# Antibody Fv variants against a Mesorhizobium DUF982 protein

The target was a DUF982 domain-containing protein from an unclassified Mesorhizobium.

Target sequence (residues cited without a prefix): MQDVLFSHPVVLDLQPTGHRKVESAWQAIEAMQDAWPDHPGSGQAYRRALRTCRDALDGWQSGNSCRRAFVKAARAARIIAPGA

Starting Fv (heavy chain H: and light chain L:, each numbered sequentially): VH: QVQLTESGPGLVAPSQSLSITCTVSGFNLDRMIVHWVRQPPGKGLEWLVVIMPMDSTRYNSALKSRLSISKDNSKSQVFLKMNSLQTDDTAMYYCARLFFPHYWGQGTTLTVSS VL: DIELTQSPATLSVTPGDSVSLSCRASQSSGSRIHWYQQKSHESPRLLIKYASQLESGIPSRFSGSGSGTDFTLSINSVETEDFGMYFCQQNMKPELTFGGGTKLEIK

In silico complex, binder last:
Amino acid sequence: MQDVLFSHPVVLDLQPTGHRKVESAWQAIEAMQDAWPDHPGSGQAYRRALRTCRDALDGWQSGNSCRRAFVKAARAARIIAPGA
Amino acid sequence: QVQLTESGPGLVAPSQSLSITCTVSGFNLDRMIVHWVRQPPGKGLEWLVVIMPMDSTRYNSALKSRLSISKDNSKSQVFLKMNSLQTDDTAMYYCARLFFPHYWGQGTTLTVSS
Amino acid sequence: DIELTQSPATLSVTPGDSVSLSCRASQSSGSRIHWYQQKSHESPRLLIKYASQLESGIPSRFSGSGSGTDFTLSINSVETEDFGMYFCQQNMKPELTFGGGTKLEIK
């Protein structure tokens, strides 16, 4: 078993805890459980990101695919850090 | 209020199996990562297993052949099973959420003795 | 797996002393090192998250520092309620690991 690293980090702005660097499929799933905002229309991106990152951990998806899905979910949740 | 509560058999004979239940309240188990961690008397903490959303699991490699984890989201319960128990499996067993915010159960003691 | 080595194993001090506890990771853990206090017959209590972020409700005499492989928990002016076990933990990987612990005891 192994984690799947992102090509470069995704930085989230998770109020009130501040900025959080996410560097892997594991860390993405971890971040998605806690304090993940639920905005109208964001549910599809959230579910796809969870599935894609789960599949990456299980060896069926790439880190790039996982990162892209995670970024889309973070944008839909409006928690991508500015300038990151 | 998030609360995790472990319940288990207390005393088990060697070679038998352990089944421990973690009951979660105050949070949606569908979106929760739950870890199991044990602590032998007077010793440190040993991570056992995690179950994640969409039922992805990871196991302590030294114990993987003896462990299984599952959950029932409708009952808000997580189940830990361990086979082929030996006396050195005697420990306090915790279920825990080990991410912001952190929550630990109070633990349940397992004693493996003849 | 990322091994965490804590030192010293035991630290005997008088209330009012200031102390530092060490945690060294076998692989870079970025800032994903967290510190717990555990008193006898209790569940662990989170003190510091992400190497240096004080958890809500934890006294300001606790602080954390470090990144990568070398991390430190500092207690400025130890109080009697601070005696107990201290563990570091990493969540850089899903296979979580804990340090072996440092026992803080009264001299």

All structures and effects on binding were predicted by a computational model, and none was measured.

## 1. H:F27M + H:F99G

The mutant H:F27M + H:F99G ranked better than the starting design and became the current lead. In CDR-H3, H:Phe99 had rested against Glu30, Ala31 and Gln33, whereas glycine only grazed Gln33 and Asp34. Its neighbours engaged this target helix instead: H:Phe100 met Asp34, and H:Arg97 exchanged its Asp34 salt bridge for packing on Gln33 and a hydrogen bond to that residue's backbone.

In CDR-H1, the swap to H:Met27 removed a marginal Gln33 contact, and H:Arg31 lost its hydrogen bond to Tyr46. Removing the H:Phe99 ring may have relieved crowding, but this mutant alone could not separate the swaps.

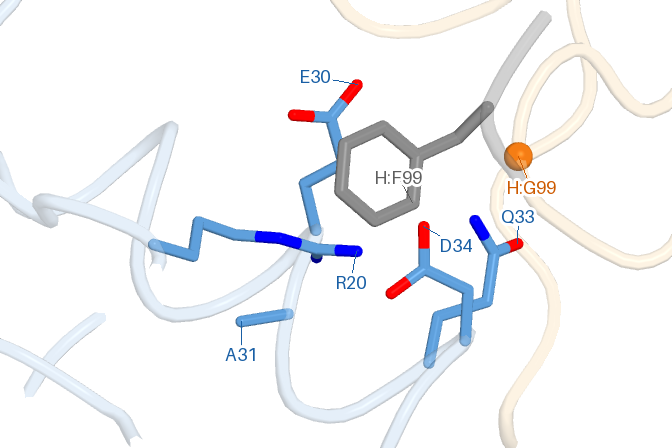
H:F99G near target Glu30, Ala31, Gln33 and Asp34, with the old side chain gray, the new residue orange and the target blue. Throughout, dashed lines are the polar contacts of just the one model drawn; the text follows the consensus of the predictions, so the two can differ.

## 2. L:N91S

L:N91S ranked about level with the current lead and was not kept. Serine at this CDR-L3 position preserved both the backbone hydrogen bond to Trp26 and the hydrogen bond to Glu30, suggesting that either small polar residue could serve. H:Arg97 regained its Asp34 salt bridge without evident benefit.

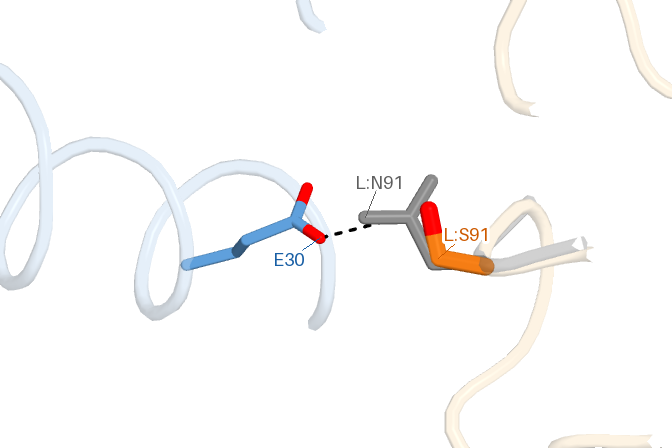
L:N91S beside target Glu30.

## 3. H:R31W + H:T57A

Combining H:R31W + H:T57A gave a mutant that ranked worse. In CDR-H1, H:Arg31 had leaned on Tyr46; tryptophan instead contacted Pro40, Gly41 and Leu50 and made a backbone hydrogen bond to Gln33. Nearby, H:Ile33 lost contact with Glu30. Neither H:Thr57 nor H:Ala57, in CDR-H2, touched the target consistently. The bulky indole may have shifted CDR-H1, although an indirect cost from the alanine remained possible.

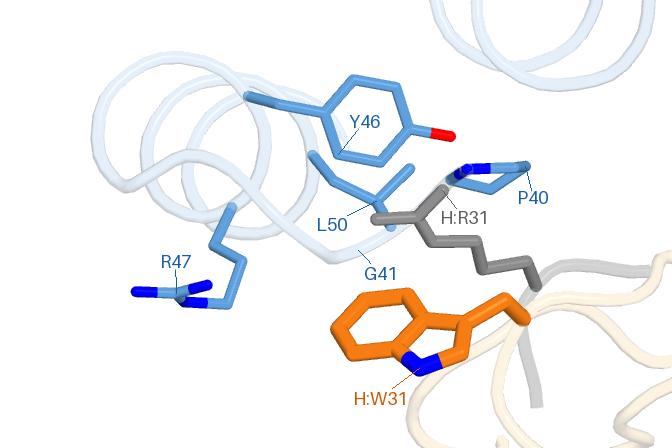
H:R31W among target Pro40, Gly41, Tyr46 and Leu50.

## 4. H:G99F

The reversion H:G99F ranked far worse than the current lead. Where glycine had only brushed Gln33 and Asp34, phenylalanine pressed against both, as well as Arg20, Glu30 and Ala31. More contact was thus no advantage, perhaps because the hydrophobic ring crowded a largely polar surface. With H:Met27 still present, this result pointed to the glycine as the source of the first mutant's gain.

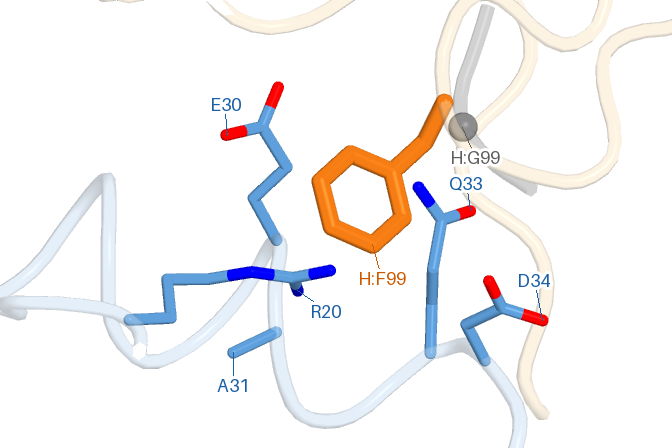
H:G99F with target Arg20, Glu30, Ala31, Gln33 and Asp34.

## 5. L:Y50R

L:Y50R left the ranking essentially unchanged, and the current lead stood. In CDR-L2, L:Tyr50 had lain against Arg20 and hydrogen-bonded to it. Arginine formed a salt bridge with Asp34 but brought positive charge close to Arg20, as L:Arg32 now also did. Attraction and repulsion may have cancelled.

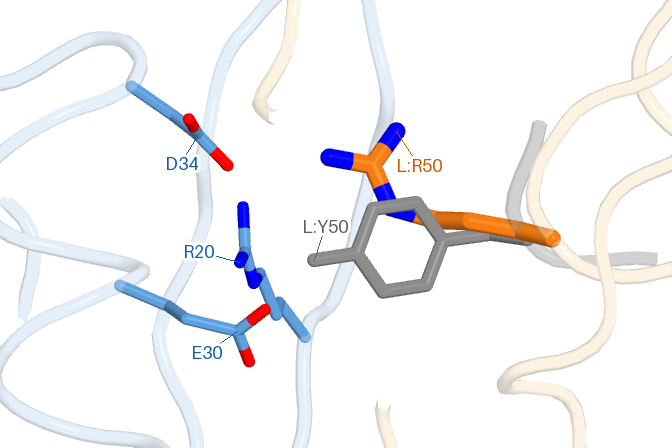
L:Y50R near target Arg20, Glu30 and Asp34.

## 6. H:G99A

With H:G99A, the design ranked worse. Alanine turned glycine's glancing contact with Gln33 into steady packing, while H:Arg97 lost its own packing on that residue. Even a methyl group seemed to compete for space here, though it cost less than the phenyl ring had.

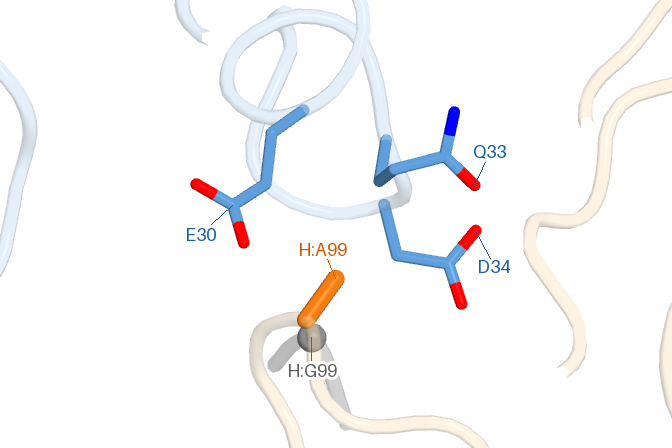
H:G99A alongside target Glu30, Gln33 and Asp34.

## 7. L:E95H

The swap L:E95H ranked about the same as the current lead and was not carried forward. L:Glu95, in CDR-L3, had scarcely reached Gln2, and histidine made no lasting target contact. Around Trp26, packing by L:Leu96 appeared while contacts from H:Ile33 and the L:Asn91 backbone disappeared. The swapped side chain itself seemed peripheral.

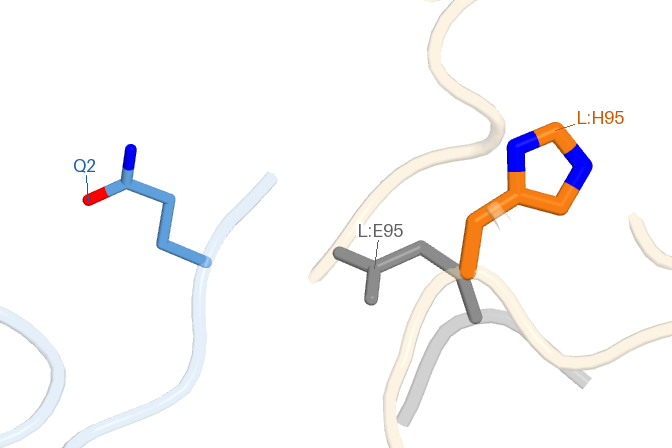
L:E95H and target Gln2.

## 8. H:P53I

H:P53I ranked better and joined H:F27M + H:F99G in the current lead. Proline at this CDR-H2 position had contacted Ile29 and Leu50; isoleucine kept Leu50 and reached Gln33 in place of Ile29. H:Arg97 recovered its Asp34 salt bridge but released the Gln33 backbone, and H:Met54 lost a backbone hydrogen bond to Arg54. The branched aliphatic side chain may have fitted better between the target's helices, or removing proline may have let the loop relax.

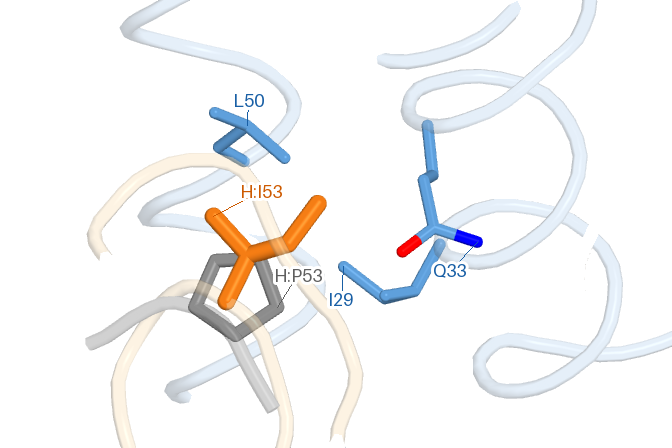
H:P53I with target Ile29, Gln33 and Leu50.

## 9. H:R31W + H:G99F

Against the updated lead, H:R31W + H:G99F ranked far worse. H:Arg31 had only skimmed Gln33, whereas tryptophan lay on Arg47 and Leu50. Unlike glycine, H:Phe99 packed against Trp26, Ile29, Glu30 and Gln33, and H:Ile33 lost its contacts with Trp26, Ile29 and Glu30. The phenyl ring appeared to displace the isoleucine, though the share of each swap was unresolved.

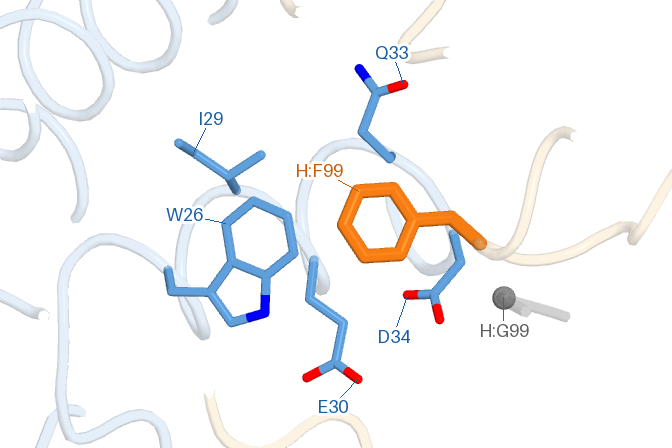
H:G99F near target Trp26, Ile29, Glu30 and Gln33.

## 10. H:I33L + H:G99F

The pair H:I33L + H:G99F also ranked far worse. In CDR-H1, H:Ile33 had contacted Trp26, Ile29, Glu30 and Gln33, with a backbone hydrogen bond to the last. Leucine retained only the Gln33 packing, while H:Phe99 occupied the whole patch. Reshaping the aliphatic side chain evidently did not compensate for the ring.

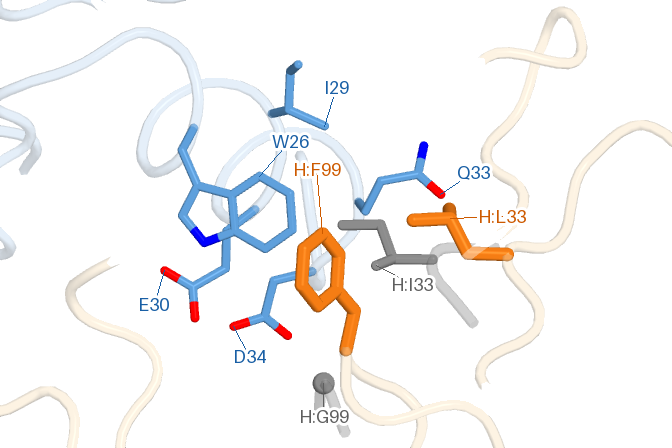
H:I33L + H:G99F with target Trp26, Ile29, Glu30 and Gln33.

## 11. H:G99F

On its own, H:G99F ranked far worse than the current lead. Glycine's light touch on Gln33 and Asp34 again gave way to ring contacts with Trp26, Ile29, Glu30 and Gln33. H:Ile33 lost Ile29, Glu30 and its hydrogen bond to Gln33, and a new salt bridge from H:Arg58 to Asp58 did not rescue the design. This swap was therefore sufficient for a large drop like those of the two preceding mutants.

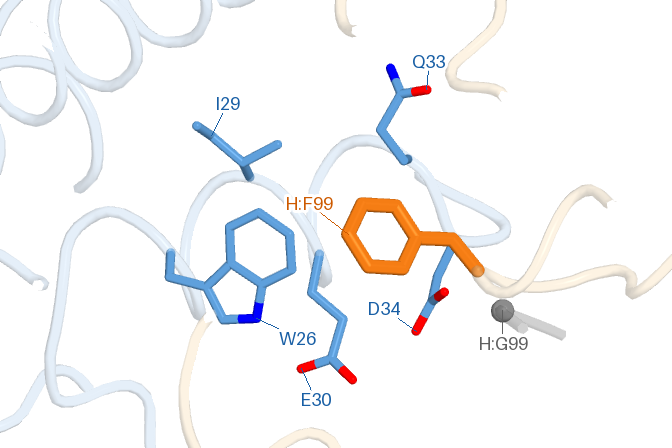
H:G99F beside target Trp26, Ile29, Glu30, Gln33 and Asp34.

## 12. H:M54F

The H:M54F mutant ranked far worse. In CDR-H2, methionine had spanned Leu50, Arg51 and Arg54, but phenylalanine reached only the arginines. Hydrogen bonds were also lost from H:Ile33 to Gln33, H:Ser56 to Asp58 and H:Arg58 to Gln2. A flexible chain probably followed this helix more closely than a rigid ring could.

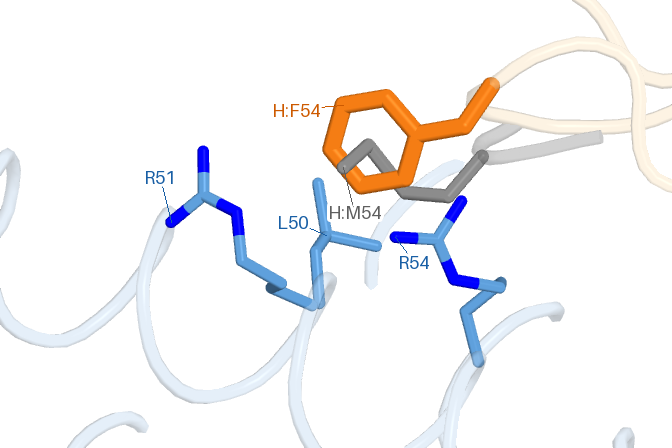
H:M54F with target Leu50, Arg51 and Arg54.

## 13. L:Y50E

No clear change in rank followed L:Y50E, so tyrosine stayed. Glutamate gave up tyrosine's contacts with Arg20 and touched Thr17, forming no salt bridge despite its complementary charge. New hydrogen bonds from H:Arg97 to Gln33 may have compensated. Tolerance of both charges suggested that little depended on this side chain.

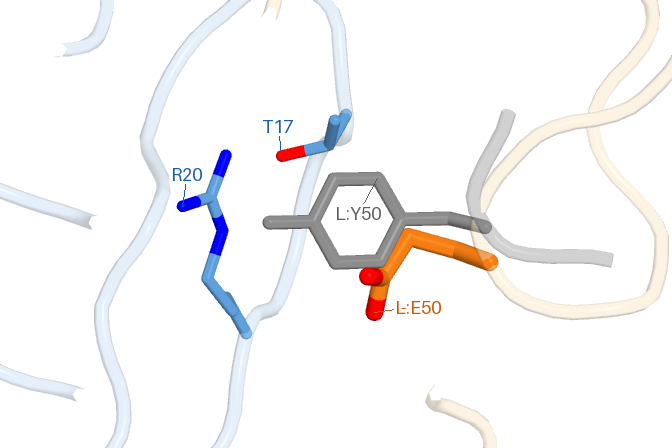
L:Y50E near target Thr17 and Arg20.

## 14. H:R31W + L:E95R

H:R31W + L:E95R ranked far worse than the current lead. Tryptophan replaced the faint Gln33 contact of H:Arg31 with packing on the Pro40 and Gly41 segment, while H:Ile33 lost Trp26 and Glu30. L:Glu95 had grazed Met1, and L:Arg95 found no steady partner. Disturbance of CDR-H1 was again plausible, but neither swap was tested alone.

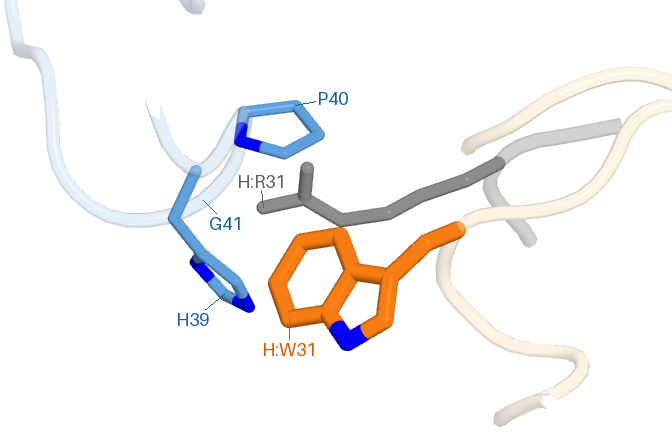
H:R31W beside target His39, Pro40 and Gly41.

## 15. H:G99F + L:G30Q

With H:G99F + L:G30Q, the design ranked far worse. In CDR-L1, L:Gln30 gained a hydrogen bond to Glu23 where glycine had made no stable contact. H:Phe99, however, once more took Trp26, Ile29 and Glu30 from H:Ile33. The penalty already seen for phenylalanine could have masked any effect of the glutamine.

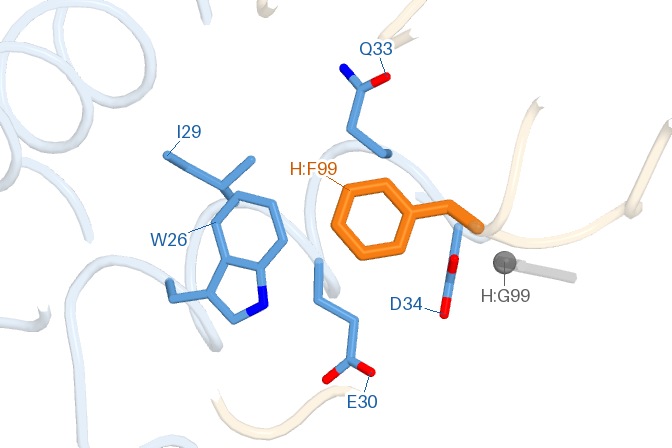
H:G99F among target Trp26, Ile29, Glu30 and Gln33.

## Final design and target preferences

The best design was mutant 8, carrying H:F27M + H:P53I + H:F99G. It ranked far better than the starting Fv, and its interface was predicted with confidence.

Final sequence: VH: QVQLTESGPGLVAPSQSLSITCTVSGMNLDRMIVHWVRQPPGKGLEWLVVIMIMDSTRYNSALKSRLSISKDNSKSQVFLKMNSLQTDDTAMYYCARLGFPHYWGQGTTLTVSS VL: DIELTQSPATLSVTPGDSVSLSCRASQSSGSRIHWYQQKSHESPRLLIKYASQLESGIPSRFSGSGSGTDFTLSINSVETEDFGMYFCQQNMKPELTFGGGTKLEIK

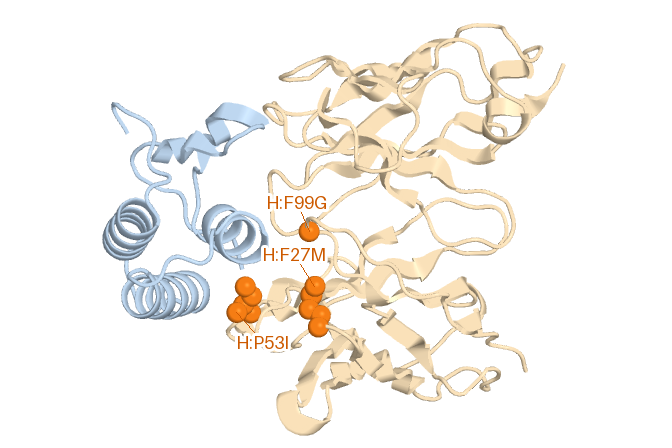
The final complex, with the target pale blue, the binder pale orange and side chains that differ from the start as orange spheres.

The predictions favored aliphatic side chains against the target's helices: H:Ile33 on Trp26, Ile29, Glu30 and Gln33, H:Met52 on Trp26 and Leu57, branched H:Ile53 on Gln33 and Leu50, and flexible H:Met54 along Leu50, Arg51 and Arg54. They also favored the absence of a side chain at H:Gly99, apparently to leave room for neighbouring residues.

Polar contacts surrounded this modelled core. H:Arg97 paired with Asp34 and L:Arg32 with Glu30, while H:Ser56 hydrogen-bonded to Asp58 and H:Arg58 to the target backbone, although none of these was varied. Serine could replace L:Asn91, either charge could replace L:Tyr50, and histidine could replace L:Glu95, all without gain.

The predictions disfavored added bulk at H:Gly99, phenylalanine more than alanine, and phenylalanine in place of H:Met54. Tryptophan in place of H:Arg31 was also suspect, though seen only in combinations. Overall, they favored preserving the fit of H:Ile33 and H:Met54 over adding contacts with large aromatic rings.